The target is ribosome-binding factor A from an unclassified Spirochaetota bacterium.

Target sequence: MDYRTQKLEELIKEKLSLLLVKGLKDPRLLDSFITILDVKLARDGRSAKVIISVIGSEKEKSDAIRGFESARGFIQMKIGKELRVKYIPHLYFQLDDETEDRVRLVHRLIELERGEE

Starting minibinder sequence: DEEIVKFTRRTLREALVEVMDELENSDVSKMSDEELLAIGIKYFMRVVDKVIEEFAKTGGGSDEQLAEMLIYVYEYFSINFPIIVKHNRRQ

The two are predicted to dock like this:
């Protein structure tokens, strides 16, 4: 992976994270615990995999993916204005359960340590 | 329960919007890392305080539920606050 690819991945992650805080209108995205964990650009630069963490029910996780898919065109347009590439990558949104698993693991460790307070 | 989770979500997003607004109205390029960290801690602790207060108001759920929410608040803030700082240093 070259330096230019890494910078583009970081920029997409940054811009998408900022849009998620302020700028998206879909209630499935506004009312959910969503974090952008990583962006993986394809080698040809024409698509990118966006790894998201959603804390909630399976319905909330499914709704978040649907919300991102519904907003894909808007997201690509907004991010594309700030990118200096010939093509805005097509964004594919995928859930990552590892962040939620880490929270559960930390919680269990706190229980074993008799609380932290 | 689900009301505490929804309150925490809303409170956390509102705090991050406030951080964005404060840093947009500041000259972040002239601020030290210590000054920026102090801002982050201020808003983080504000969220923590509000969540604890709401938890107490609703009769208190389990300590496990509160810990899970506070761990998530910490992780969410630790990921997103540096992104907001980085954005405002570049404009």
């Amino acid at each position: 992976m070259d330096y230019r690819t890494q910078k583009l991945e970081e920029l997409i992650k940054e811009k998408l994270s900022l849009l998620l805080v302020k700028g998206l209108k879909d209630p499935r995205l506004l009312d959910s615990f969503i974090t952008i964990l990583d962006v993986k650009l394809a080698r040809d630069g024409r698509s990118a995999k966006v790894i998201i963490s959603v804390i909630g029910s399976e319905k909330e996780k499914s709704d978040a993916i649907r919300g991102f898919e519904s907003a894909r065109g808007f997201i690509q347009m907004k991010i594309g204005k700030e990118l200096r590439v010939k093509y805005i990558p097509h964004l594919y949104f995928q859930l990552d359960d590892e962040t939620e698993d880490r929270v559960r693991l930390v919680h269990r460790l706190i229980e074993l340590e008799r609380g932290e307070e | 329960d689900e009301e505490i989770v929804k309150f925490t979500r809303r409170t956390l997003r509102e705090a991050l919007v406030e951080v964005m607004d404060e840093l947009e109205n500041s000259d972040v390029s002239k601020m030290s890392d210590e000054e920026l960290l102090a801002i982050g801690i201020k808003y983080f602790m504000r969220v923590v305080d509000k969540v604890i207060e709401e938890f107490a108001k609703t009769g208190g759920g389990s300590d496990e539920q509160l810990a899970e929410m506070l761990i998530y608040v910490y992780e969410y803030f630790s990921i997103n606050f540096p992104i907001i700082v980085k954005h405002n240093r570049r404009q």

All structures and binding effects here are computational predictions, with no experimental measurements behind them.

Should we worry that E64L+E75D might wreck binding? Result: No, predicted binding is about the same. In binder helix 3, E64 rests against target H107, while the leucine meets target I110 instead. Binder Y72 also picks up target V103. Position 75 has no steady target contact with either acid. The starting design remains the template.

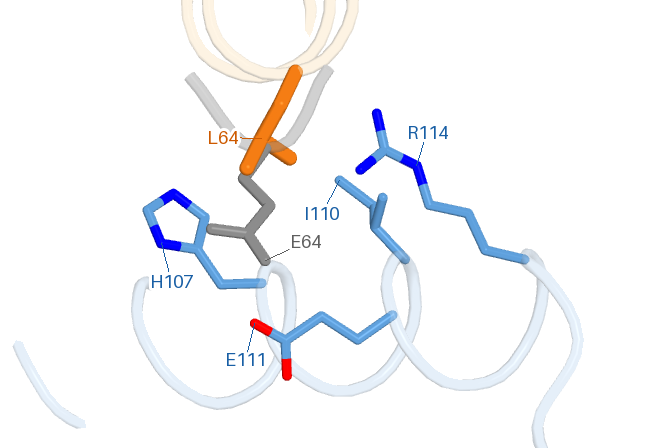
E64L near target H107, I110, E111 and R114, with the old side chain in gray, the new one in orange and target residues in blue. Each close-up shows one of several predicted models, with close polar atoms joined by dashes; only those that persist from model to model count as bonds in the text.

Is the H87R mutant a weaker or stronger partner for the target? Result: Weaker, the prediction says. H87, late in helix 3, lies against target L18. With the longer, positively charged arginine, the binder cannot be placed reliably, so there are no new contacts to interpret. H87 stays.

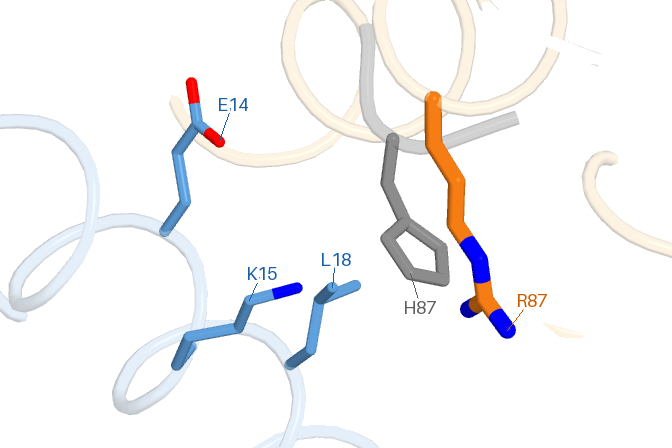
H87R beside target E14, K15 and L18.

Any binding penalty from I71L? Result: None is predicted, and no bonus either. Both side chains reach from helix 3 to target V106, and binder Y72 again gains target V103. This contact seems indifferent to where the greasy side chain branches. The template keeps I71.

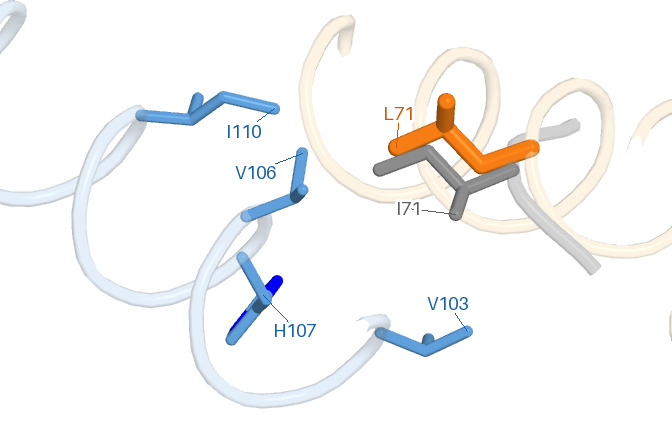
I71L with target V103, V106, H107 and I110.

Would the binder bind better or worse after Y72I? Result: Better, by prediction. The helix 3 tyrosine touches target F33 and I55 and hydrogen bonds to target T35. Isoleucine gives up that bond but keeps both hydrophobic partners, while binder R9 gains side-chain contact with target D31. A compact nonpolar residue may simply fit this patch better than a large ring. Y72I joins the template.

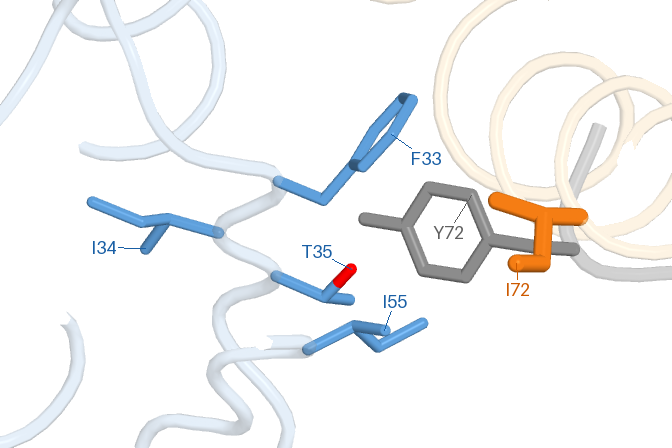
Y72I against target F33, I34, T35 and I55.

What happens to binding if we go with L12N? Result: It is predicted to weaken. Leucine and asparagine both touch target F33 from binder helix 1, but a polar amide is probably a poor substitute for hydrocarbon next to that ring. Keeping a contact is not the same as keeping its chemistry. L12 stays.

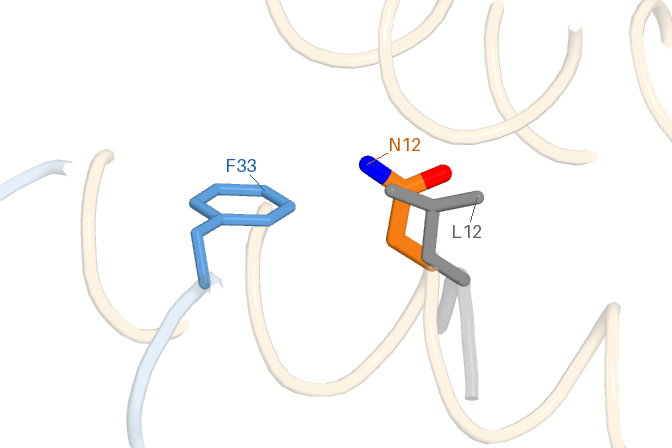
L12N next to target F33.

Is H87S cause for concern? Result: No, it seems to leave predicted binding alone. Histidine leans on target L18, whereas the little serine only grazes target E14, K15 and L18. The histidine's contact therefore looks dispensable, suggesting that the earlier trouble came from adding arginine. The template is unchanged.

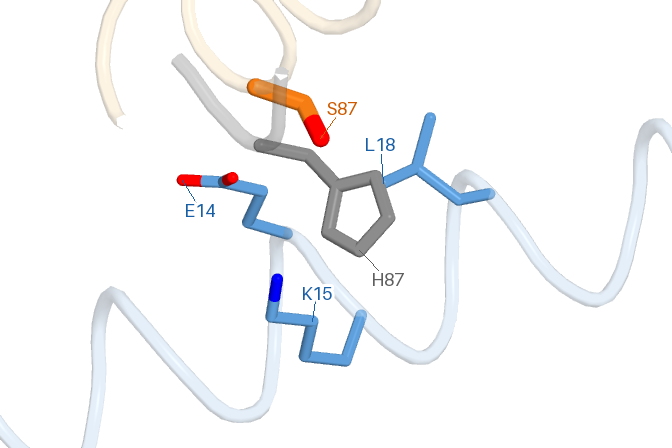
H87S near target E14, K15 and L18.

Does E68L+R90N make a weaker or stronger partner? Result: Neither, in the prediction. In helix 3, E68 has no steady partner, and leucine there reaches target V106. Meanwhile, asparagine at 90 loses the arginine's salt bridge to target E14. The gain and loss could cancel, or both could be minor. Neither mutation is kept.

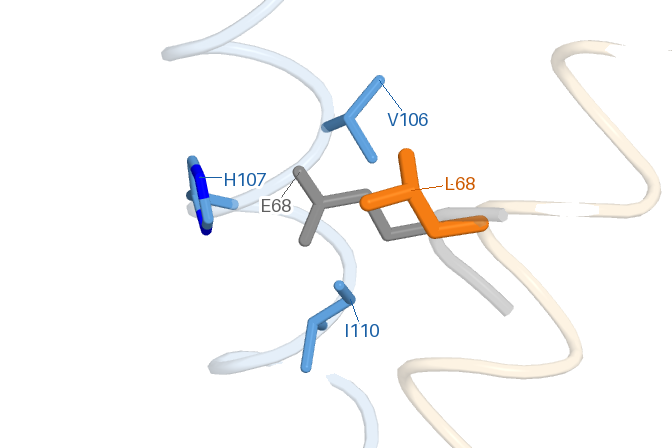
The E68L half of the pair, with target V106, H107 and I110.

Is there a penalty for R13L+I71W? Result: Yes, a large predicted one. In the template, R13 in helix 1 hydrogen bonds to the backbone of target V21 and lies against target L30, while I71 touches target V106. Leucine cannot make that side-chain bond, and tryptophan adds considerable bulk. The mutant has no trustworthy docked structure, and the blame cannot be divided between its mutations. Both are dropped.

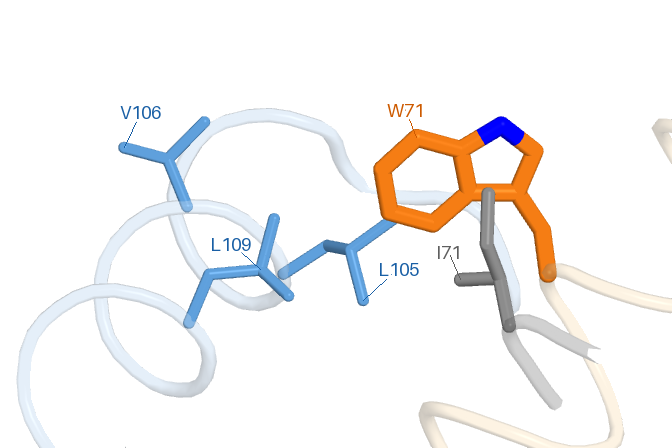
The I71W half of the pair, with target L105, V106 and L109.

Would H87R bind better or worse now that the template carries Y72I? Result: Worse again, as modelled. This time arginine visibly keeps the histidine's contact with target L18, while neighboring binder K86 switches its salt bridge from target E10 to E14. Since serine is tolerated, the cost may come from a long, positive side chain near target K15, though the contacts do not establish that. H87 stays.

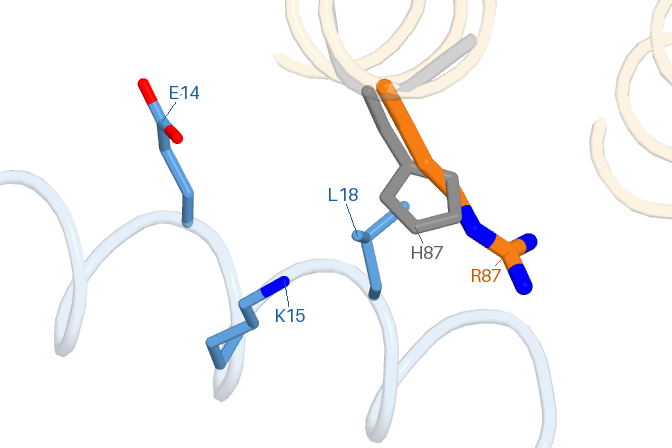
H87R on the Y72I template, beside target E14, K15 and L18.

What happens to binding with V17Y+H87F? Result: It is predicted to get much weaker. V17 in helix 1 nestles against target V21 and K22, and H87 against target L18. With both aromatics installed, the binding arrangement becomes uncertain. Tyrosine might crowd the space valine fills, but neither mutation is tested alone. The template stands.

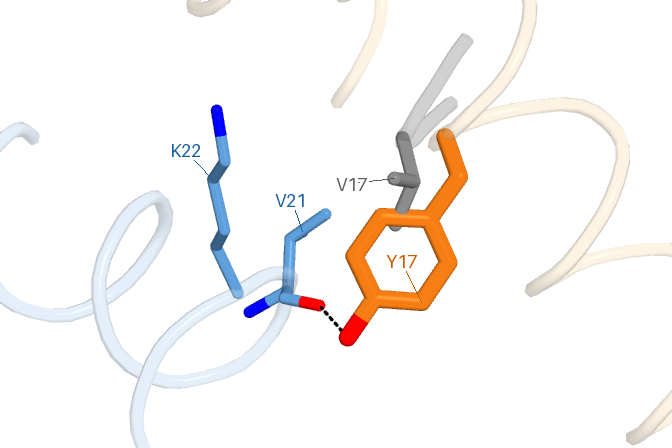
The V17Y half of the pair, with target V21 and K22.

Should we worry about R9A+Q65E? Result: No, it is predicted to enhance binding. R9 in helix 1 makes a salt bridge to target E60 and a hydrogen bond to the backbone of target D31. Alanine loses both but still touches target D31, S32 and F33. Binder V5 gains target F33, K6 gains target D31, and R13 bonds to the backbone of target L20, while K86 loses its bridge to target E10.

A small residue may let helix 1 settle better against this loop. Position 65 in helix 3 has no steady target contact before or after, but its contribution cannot be separated out. Both mutations enter the template.

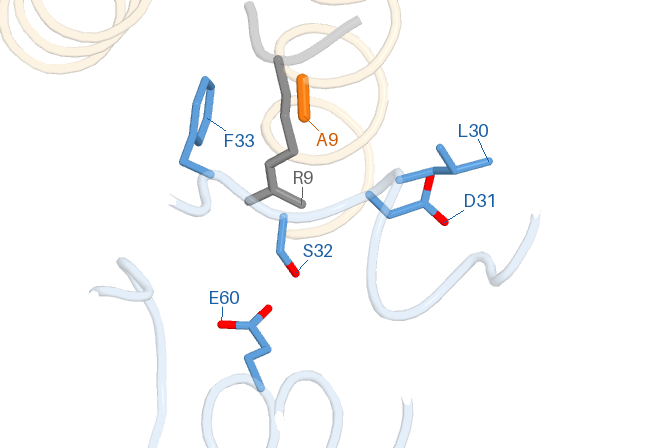
The R9A half of the pair, with target L30, D31, S32, F33 and E60.

Is the R90Y mutant a weaker or stronger partner? Result: Apparently neither, as computed. At the end of helix 3, R90 pairs with target E14 but also sits near the like charge of target K15. Tyrosine holds no steady contact, and binder K86 moves against target E14. Losing an attraction and a repulsion together may even out. R90 stays.

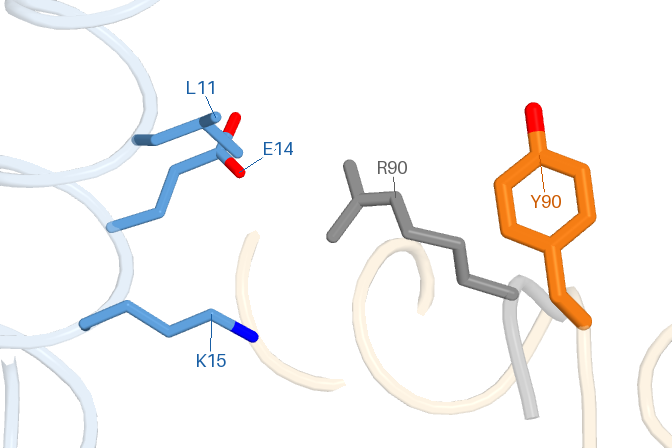
R90Y near target L11, E14 and K15.

Any binding penalty from I71E? Result: No predicted penalty, and no gain. Isoleucine touches target V106 and L109, and glutamate keeps neither contact. Together with the neutral leucine swap, this suggests that the patch contributes little. The template is unchanged.

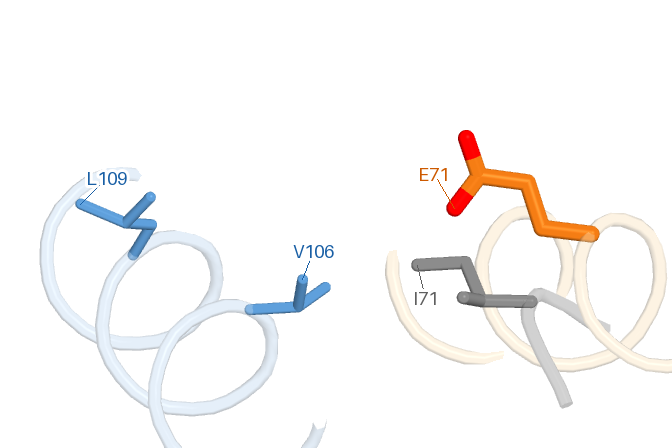
I71E with target V106 and L109.

Would binding be better or worse after R13Y? Result: Worse, the prediction indicates. Here R13 hydrogen bonds to the backbone of target L20, L29 and L30 and lies along target V21 and L30. Tyrosine bonds instead to the backbone of target V21 and L24, touching target L24, P27 and L30.

The binder shifts. Its Y76 and N80 gain hydrogen bonds to target S53 and T35, respectively, but helix 1 loses contacts from A9 to target D31, L16 to target V21 and V17 to target K22. The rigid ring seems unable to seat the helix as arginine does. R13 stays.

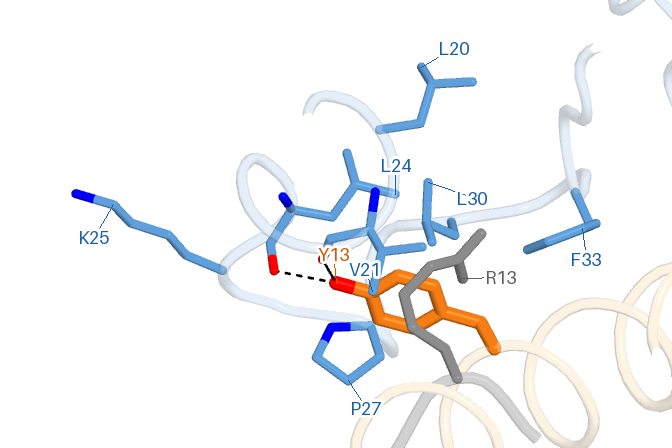
R13Y among target L20, V21, L24, P27 and L30.

What happens to binding if we go with N80Y? Result: Predicted binding improves greatly. N80 in helix 3 only brushes target S17 and V21. Tyrosine lies firmly against both and hydrogen bonds to the backbone of target I34. It probably fills an underused space, bridging a target helix and strand. The gain comes even though binder R13 loses its bonds to target L20 and L29, and binder M69 eases off target F33. N80Y joins the template.

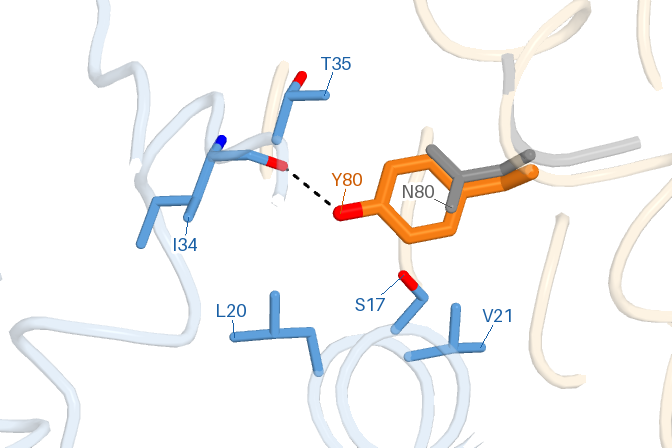
N80Y with target S17, L20, V21, I34 and T35.

Could M69I wreck binding? Result: No, little change is expected. This helix 3 methionine now only skims target F33, and isoleucine has no steady contact, so there is probably little to lose. M69 stays.

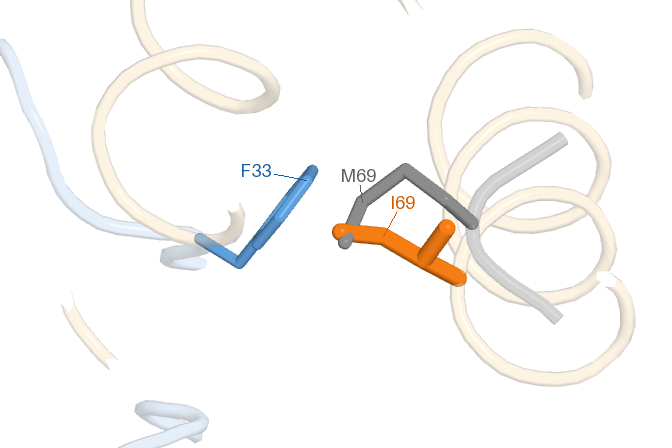
M69I near target F33.

Is the R13A mutant a weaker or stronger partner? Result: Far weaker, by prediction. Arginine lies against target V21 and L30 and hydrogen bonds to the L30 backbone. Alanine has neither the reach nor the polar tip, and no dependable binding geometry emerges. With the tyrosine and leucine mutants also faring poorly, arginine's length, flexibility and hydrogen bonding look important together. R13 is retained.

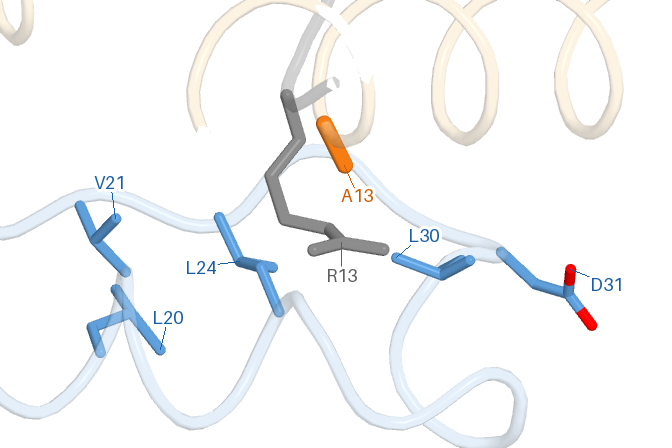
R13A with target L20, V21, L24, L30 and D31.

Any penalty from V5I? Result: None predicted, and no bonus. Both residues touch target F33 from early in helix 1, and binder M69 regains contact with that ring. Valine seems to supply enough hydrophobic surface already, and it stays.

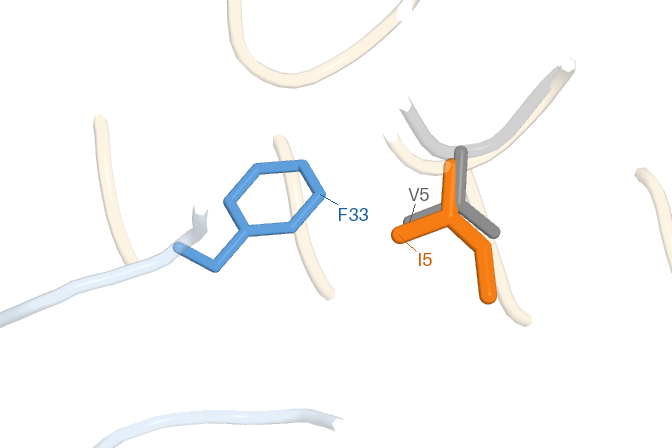
V5I beside target F33.

Would the binder bind better or worse after E75D alone? Result: Neither, predicted binding is similar. Glutamate and the shorter aspartate carry the same charge, and neither holds a steady target contact from this spot in helix 3. The template is unchanged.

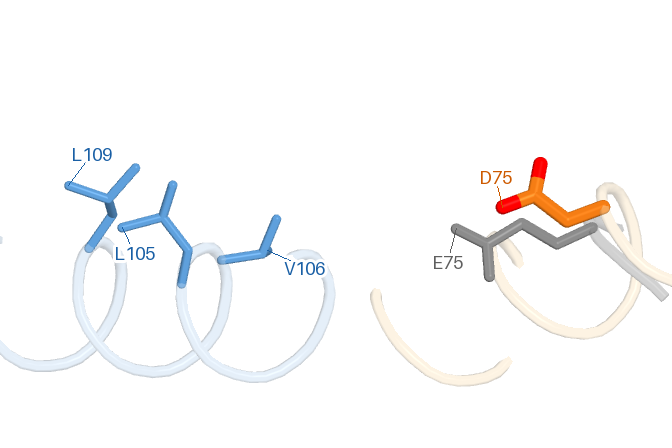
E75D near target L105, V106 and L109.

The best design carries R9A+Q65E+Y72I+N80Y. It has a confidently modelled interface and is predicted to bind far better than the starting design.

Final sequence: DEEIVKFTARTLREALVEVMDELENSDVSKMSDEELLAIGIKYFMRVVDKVIEEFAKTGGGSDEELAEMLIIVYEYFSIYFPIIVKHNRRQ

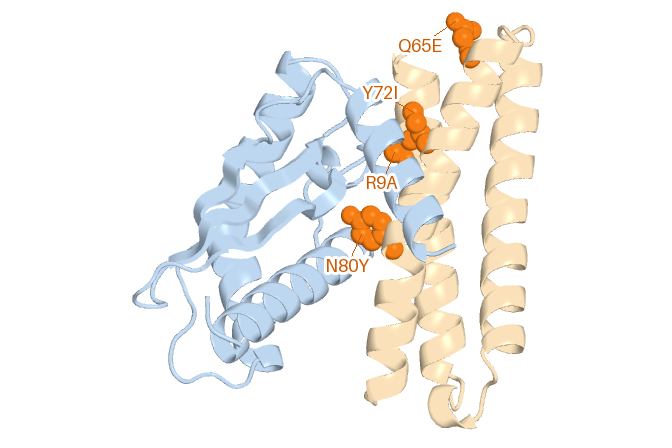
The final complex, with the target in pale blue, the binder in pale orange and the side chains that differ from the start as orange spheres.

So what does this target want? The predictions favor nonpolar cover around target F33 and V21, secured by hydrogen bonds to the target's backbone. Around F33, that means leucine at binder position 12 and isoleucine at 72, supported by V5, T8 and Y76. Alanine suits position 9, though that evidence comes paired with Q65E. Around V21, the predictions favor arginine at 13, reaching the backbone of target L30, and tyrosine at 80, reaching that of target I34. Binder L16, V17 and M20 complete this surface.

The predictions argue against a polar amide at 12, against replacing R13 and against arginine at 87, and they warrant caution with aromatics at 17 and 87 together. The swaps tried at binder positions 64, 68, 69, 75 and 90 make little predicted difference, as do leucine and glutamate at 71, so contacts with target V106 and its neighbors appear to offer little.